# Mutations in a minibinder against an Actinomycetes helix-turn-helix protein

The target was a helix-turn-helix domain-containing protein from Actinomycetes.

Target sequence: MTTATARGPLTQDELLALPAAVDVETAGRAFGIGRTTAYALVRTDQFPCKVIRAGRTVRVVTEDMLRVLAITPGNGDGAGSSHPTPPAENSSHHQR

Starting binder: SMISLRQARVFLGFAKKFAKKVGKERVRRKYEKFKKALEKAEKGGSLEELQRAKDELDEAIAAA

In silico complex, binder last:
């Protein structure tokens, strides 16, 4: 017996397990879009993430996909954290 | 698996840009339906309805 339905958007766990760069079809699944749509968006520069052209191939950076999706690596259950967030000294000019 | 609310919000953004570029009524209608379904899902509405609206919009974009 298999849970063989592998279609559809990638889950958060699947996204966190991706290699550092992925092909366009896999990047499309990160956003729940079809292969044809993903390629069209990349070719027209409308894909929501930066793409890298390495020779004749096009790849999408996994870290950028996670950033666009607001997924924080290694923080899957951080919603229950109770530690105080250190305030930035100035929220407008300092990102640390 | 089903689309998450974050994935849907991101998709809404680039689907809006695409709908404006192509100017096709069918794409615009599916975009509006998806937008409404997302708003409902954010208030505790059906994720299944959201997924269906997403699939219809994706298909409309792929066909445009």
């Amino acid at each position: 017996m298999t849970t063989a339905t592998a279609r559809g958007p990638l889950t958060q766990d699947e996204l966190l397990a991706l290699p550092a760069a992925v092909d366009v079809e896999t990047a499309g699944r990160a956003f729940g879009i079809g292969r044809t749509t993903a390629y069209a968006l990349v070719r027209t520069d409308q894909f929501p993430c930066k793409v890298i052209r390495a020779g004749r191939t096009v790849r999408v950076v996994t870290e950028d996909m996670l950033r666009v999706l607001a997924i924080t690596p290694g923080n899957g259950d951080g919603a229950g954290s109770s530690h105080p967030t250190p305030p930035a000294e100035n929220s407008s000019h300092h990102q640390r | 698996s089903m689309i998450s609310l974050r994935q849907a919000r991101v998709f809404l953004g680039f689907a809006k840009k695409f709908a404006k570029k192509v100017g096709k009524e069918r794409v615009r209608r599916k975009y509006e339906k998806f937008k409404k379904a997302l708003e409902k899902a954010e208030k505790g509405g059906s994720l299944e309805e959201l997924q269906r609206a997403k699939d219809e919009l994706d298909e409309a974009i792929a066909a445009a």

Binding was never measured; every structure and outcome described here is a computed prediction.

(1) The first variant put tryptophan in place of Arg6, valine in place of Gln7 and tyrosine in place of Val10, all in the binder's first helix. It was flagged for a possible loss of affinity against its parent, the starting design. Arg6 had hydrogen-bonded to the target backbone at Leu69, and Gln7 at Leu10 and Ala30, while Val10 lay against target Phe31, Val68 and Leu69. The variant could not be placed reliably, and no single mutation can be blamed.

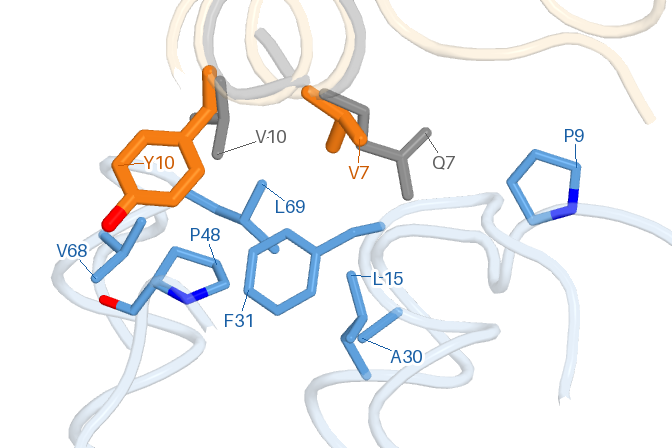
Valine for Gln7 and tyrosine for Val10, overlaid on the parent's pose near target Ala30, Phe31, Val68 and Leu69, with old side chains gray, new ones orange and target residues blue. Throughout, dashed lines are the polar contacts of just the one model drawn; the text goes by what most predictions agree on, which may be fewer bonds.

(2) With histidine in place of Ser1 and lysine in place of Phe11, the model predicted impaired binding. The binder's terminal Ser1 had only grazed target Gly8 and Pro9, whereas Phe11, in helix 1, rested on target Ile33. A charge beside that hydrophobic residue may be costly, but no dependable complex emerged to show it.

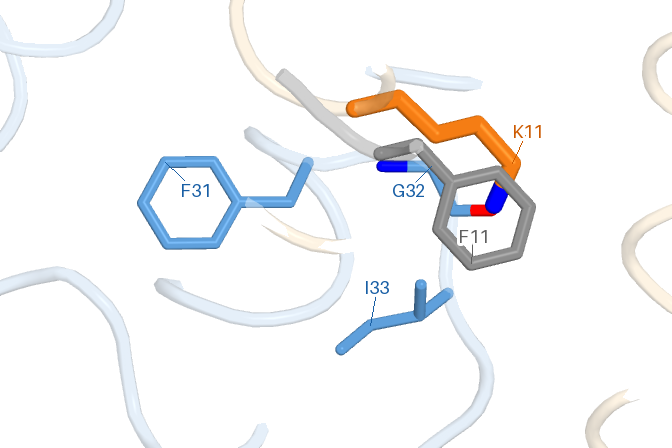
Lysine in place of Phe11, with target Phe31, Gly32 and Ile33.

(3) Alanine in place of Lys54, in helix 3, was predicted to make a far better binder than the parent. The lysine had hydrogen-bonded to the backbone of target Gly32; alanine made no persistent contact. Losing a bond does not explain a gain, though accommodating a long, charged side chain may have cost more than the bond returned. This variant became the parent.

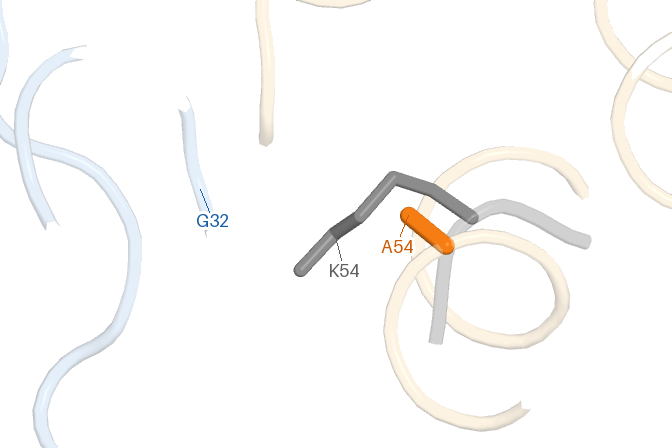
Alanine in place of Lys54, with target Gly32.

(4) Arginine in place of Lys16, arginine in place of Lys43 and glycine in place of Ala62 together enhanced the computed affinity. Positions 16 and 43, in helices 1 and 2, had no lasting contact with the target before or after. In helix 3, Ala62 had leaned on target Thr36, whereas Gly62 made a backbone hydrogen bond to target Thr37. Removing the methyl group may allow a closer approach, although glycine was not tested alone. All three mutations were carried forward.

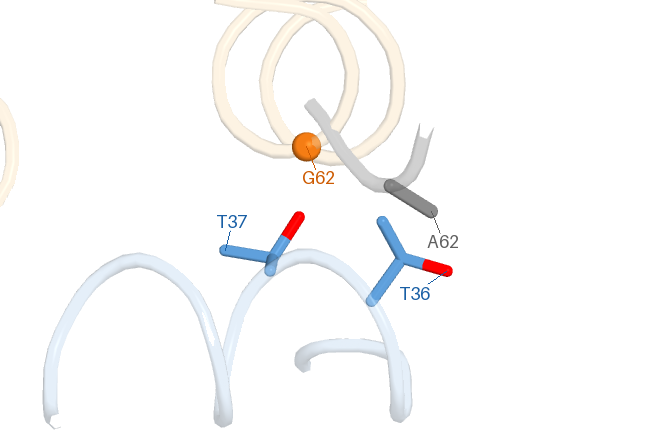
Glycine in place of Ala62, with target Thr36 and Thr37.

(5) Tyrosine in place of Ser1, glutamine in place of Arg6 and proline in place of Phe14 were flagged for a possible large loss of affinity. Phe14, in helix 1, had nestled among target Phe31, Ile33, Leu41 and Pro48; proline reached only Gln46 and Pro48. Tyr1 and Gln6 still touched the target, and new contacts appeared elsewhere, but binder Gln7 lost its bond to target Leu10. Proline is the natural suspect, since it removes the ring and tends to disrupt helices, but its effect was not isolated.

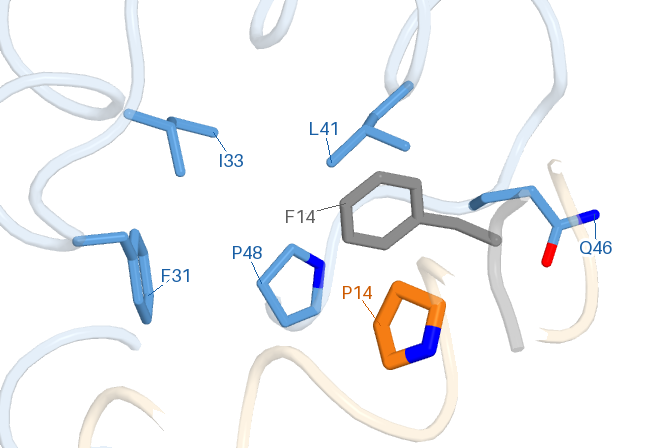
Proline in place of Phe14, with target Phe31, Ile33, Leu41, Gln46 and Pro48.

(6) For glutamine in place of Phe18 and methionine in place of Gly62, the model returned severely impaired binding. In the parent, Phe18 of helix 1 covered target Leu41 and Gly62 bonded to target Thr37. The variant's position was uncertain; either polarity against the leucine or bulk near the threonine could be responsible.

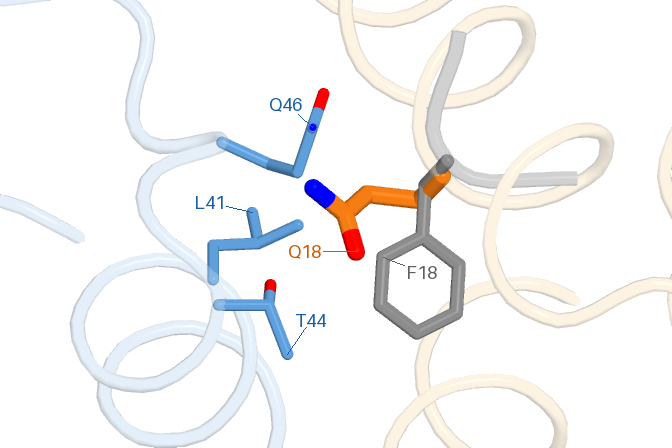
Glutamine in place of Phe18, overlaid on the parent's pose, with target Leu41, Thr44 and Gln46.

(7) Leucine in place of Phe18, on its own, was expected to bind far more poorly than the parent. It still met target Leu41, but binder Arg6 lost its hydrogen bond to target Leu69, Val10 its packing on that residue, and Gly62 its bond to target Thr37. Hydrophobicity alone seems insufficient here: the larger ring may help seat the whole binder.

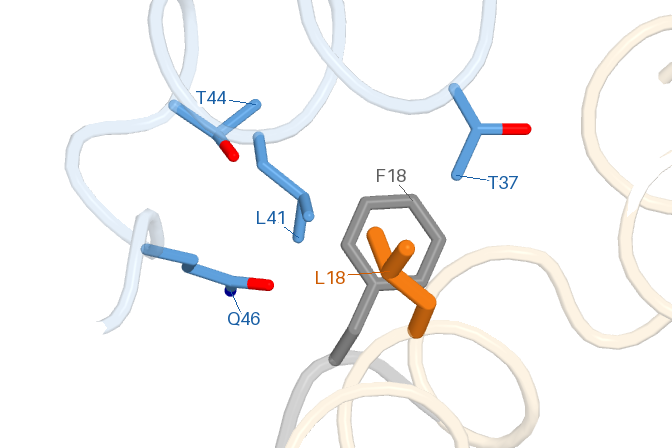
Leucine in place of Phe18, with target Thr37, Leu41, Thr44 and Gln46.

(8) Methionine in place of Gln7 sharply reduced the modelled affinity. The amide had bonded to the backbone of target Leu10 and Ala30, which methionine, lacking that polar group, merely brushed. The binder shifted, gaining contacts with target Gly32 and Gly34, but its Arg6 lost the bond to target Leu69, Val10 left target Val68 and Phe14 left target Phe31. Glutamine's bonds probably hold helix 1 in register.

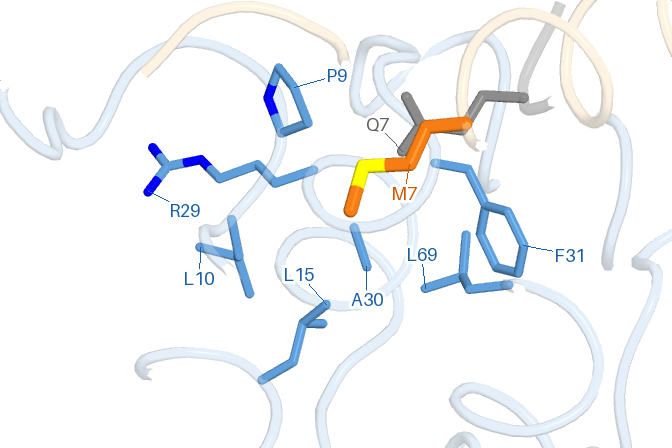
Methionine in place of Gln7, with target Leu10, Ala30, Phe31 and Leu69.

(9) Serine in place of Asp58, in helix 3, was flagged for a steep drop in predicted affinity. Like aspartate, serine lay against target Ile33 and hydrogen-bonded to Thr37 and the Gly34 backbone, and binder Ile61 even gained contact with target Leu41. The contacts leave the loss unexplained, though the carboxylate's charge may matter.

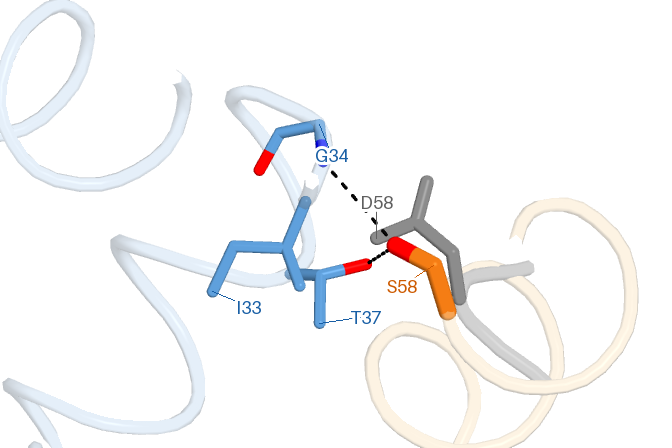
Serine in place of Asp58, with target Ile33, Gly34 and Thr37.

(10) With methionine in place of Ile3, in the binder's N-terminal loop, the model predicted much weaker binding. Isoleucine had sat against target Pro9, while methionine went to target Gly32 instead. The proline ring plausibly offers a better hydrophobic surface than glycine does.

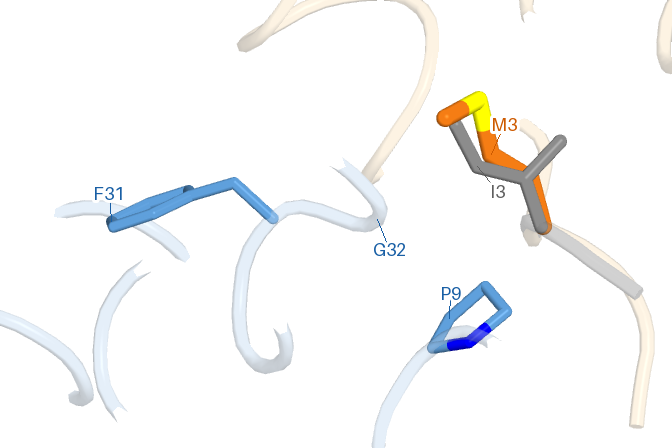
Methionine in place of Ile3, with target Pro9, Phe31 and Gly32.

(11) Valine in place of Ile3 and lysine in place of Ile61 were predicted to give a far poorer binder than the parent. Ile3 had contacted target Pro9, and Ile61, in helix 3, target Thr37. With no trustworthy arrangement for the variant, shortening the first side chain cannot be separated from charging the second.

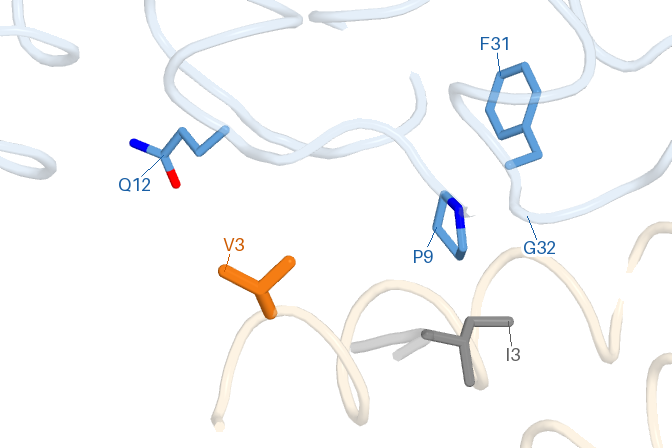
Valine in place of Ile3, overlaid on the parent's pose, with target Pro9, Gln12, Phe31 and Gly32.

(12) Glutamate in place of Asp58 was roughly neutral for computed affinity. It preserved the contact with target Ile33 and the bonds to Gly34 and Thr37, and added packing against Thr37. Other contacts were traded: binder Gln7 gained target Phe31, for example, while Gly62 lost its bond to target Thr37. Taken with the serine result, this suggests that the carboxylate matters more than its reach. The parent kept aspartate.

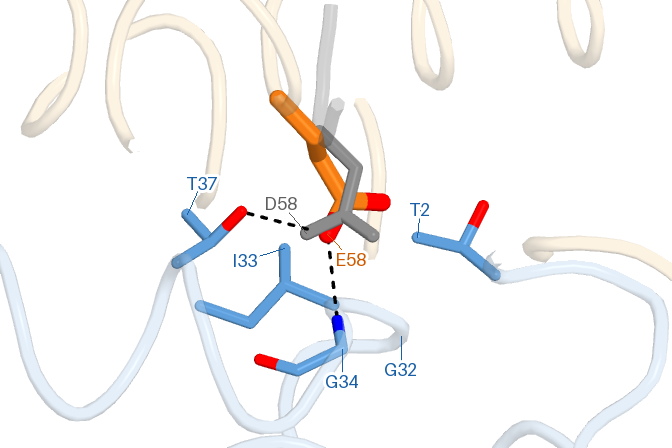
Glutamate in place of Asp58, with target Ile33, Gly34 and Thr37.

(13) Glutamate in place of Gly62 was flagged for a possible major loss of affinity. Glycine had made a backbone bond to target Thr37, and the variant had no well-defined binding mode. This fits the earlier methionine variant, and suggests there is little room for a long side chain here.

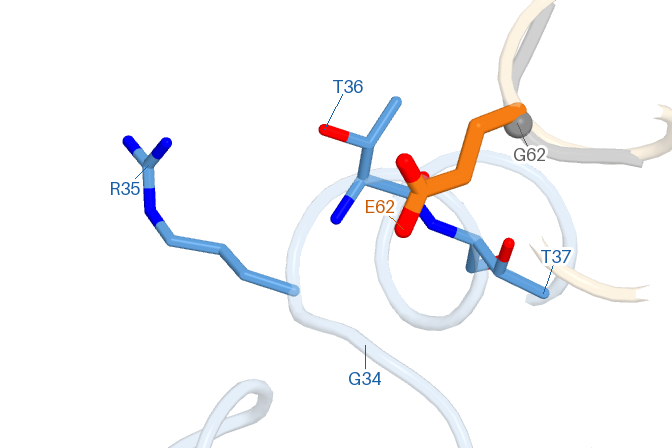
Glutamate in place of Gly62, overlaid on the parent's pose, with target Gly34, Arg35, Thr36 and Thr37.

(14) For leucine in place of Ile61, the model returned improved binding. Both residues rested against target Thr37, so the contacts do not account for the difference. Leucine may fit that surface better or, lacking isoleucine's beta branch, stabilize helix 3. This variant became the parent.

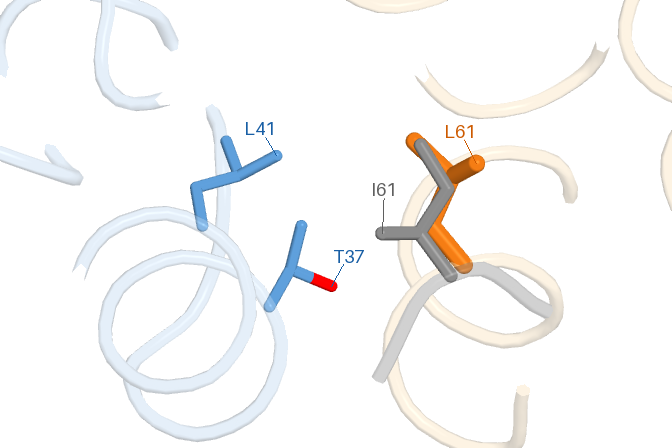
Leucine in place of Ile61, with target Thr37 and Leu41.

(15) Tyrosine in place of Gln7 and histidine in place of Phe18 gave a variant expected to bind much less well than the parent. Gln7 had bonded to the target backbone at Leu10 and Ala30, and Phe18 had covered target Leu41 and Thr44. The new complex was too uncertain to interpret, but both positions had already been sensitive to single mutations.

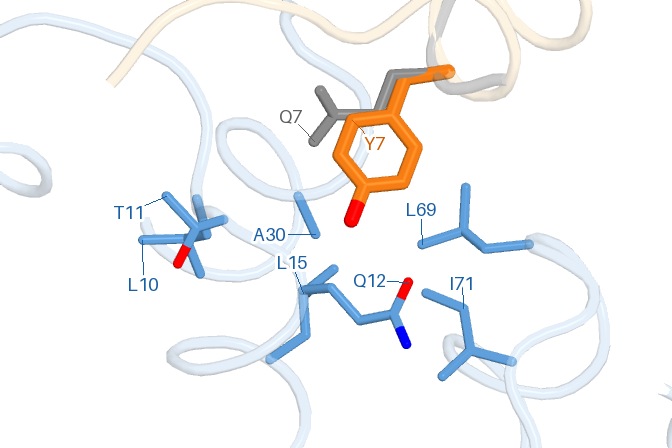
Tyrosine in place of Gln7, with target Leu10, Leu15, Ala30 and Leu69.

(16) Leucine in place of Phe11 and valine in place of Ala54 enhanced the predicted affinity. Phe11 had pressed against target Ile33, whereas leucine only skimmed Phe31 and Ile33. Valine lightly touched target Gly32, where alanine had made no regular contact. Such faint contacts do not explain the gain, and neither mutation can be credited alone. Both were kept.

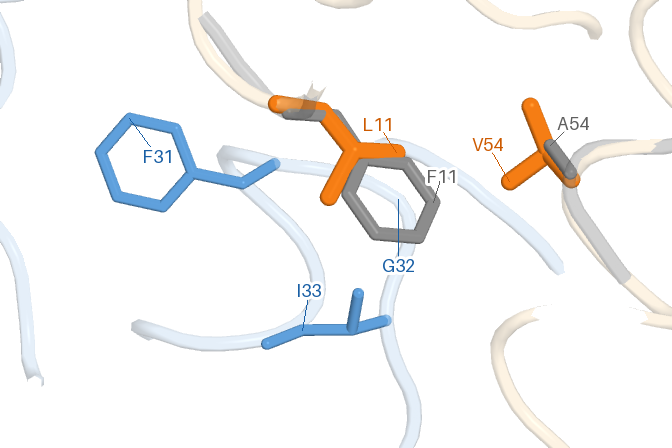
Leucine in place of Phe11 and valine in place of Ala54, with target Phe31, Gly32 and Ile33.

That last variant was the best overall, with a confidently modelled interface and far better predicted binding than the start. It carried Leu11, Arg16, Arg43, Val54, Leu61 and Gly62.

Final binder: SMISLRQARVLLGFARKFAKKVGKERVRRKYEKFKKALEKAERGGSLEELQRAVDELDEALGAA

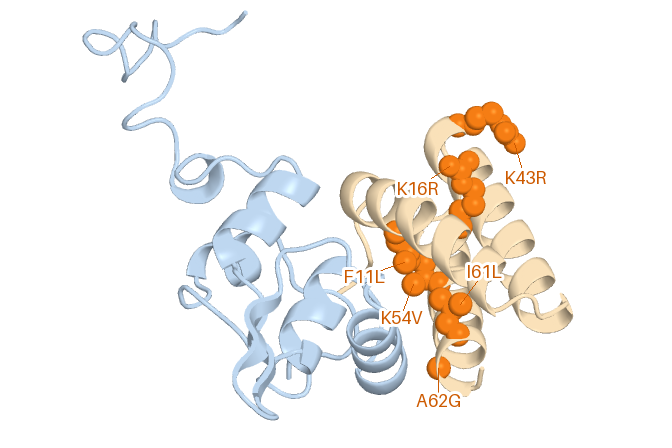
The final complex, with the target pale blue, the binder pale orange and side chains that differ from the start as orange spheres.

The predictions favor a binder whose first helix lays hydrophobic side chains along the target: Val10 against target Phe31, Val68 and Leu69; Phe14 among Phe31, Ile33, Leu41 and Pro48; and Phe18 over Leu41 and its neighbours. Binder Gln7 supplies an amide for the target backbone at Leu10 and Ala30, and Ile3 covers target Pro9. Single mutations support keeping Ile3, Gln7 and Phe18, while the case for Arg6, Val10 and Phe14 rests on contacts and combined mutations.

On helix 3, facing the target's stretch from Gly32 to Thr37, the predictions favor a small nonpolar residue at 54, a carboxylate at 58, leucine at 61 and probably glycine at 62. They disfavor lysine at 54 and long side chains at 62 and, less certainly, proline at 14 and lysine at 11 or 61.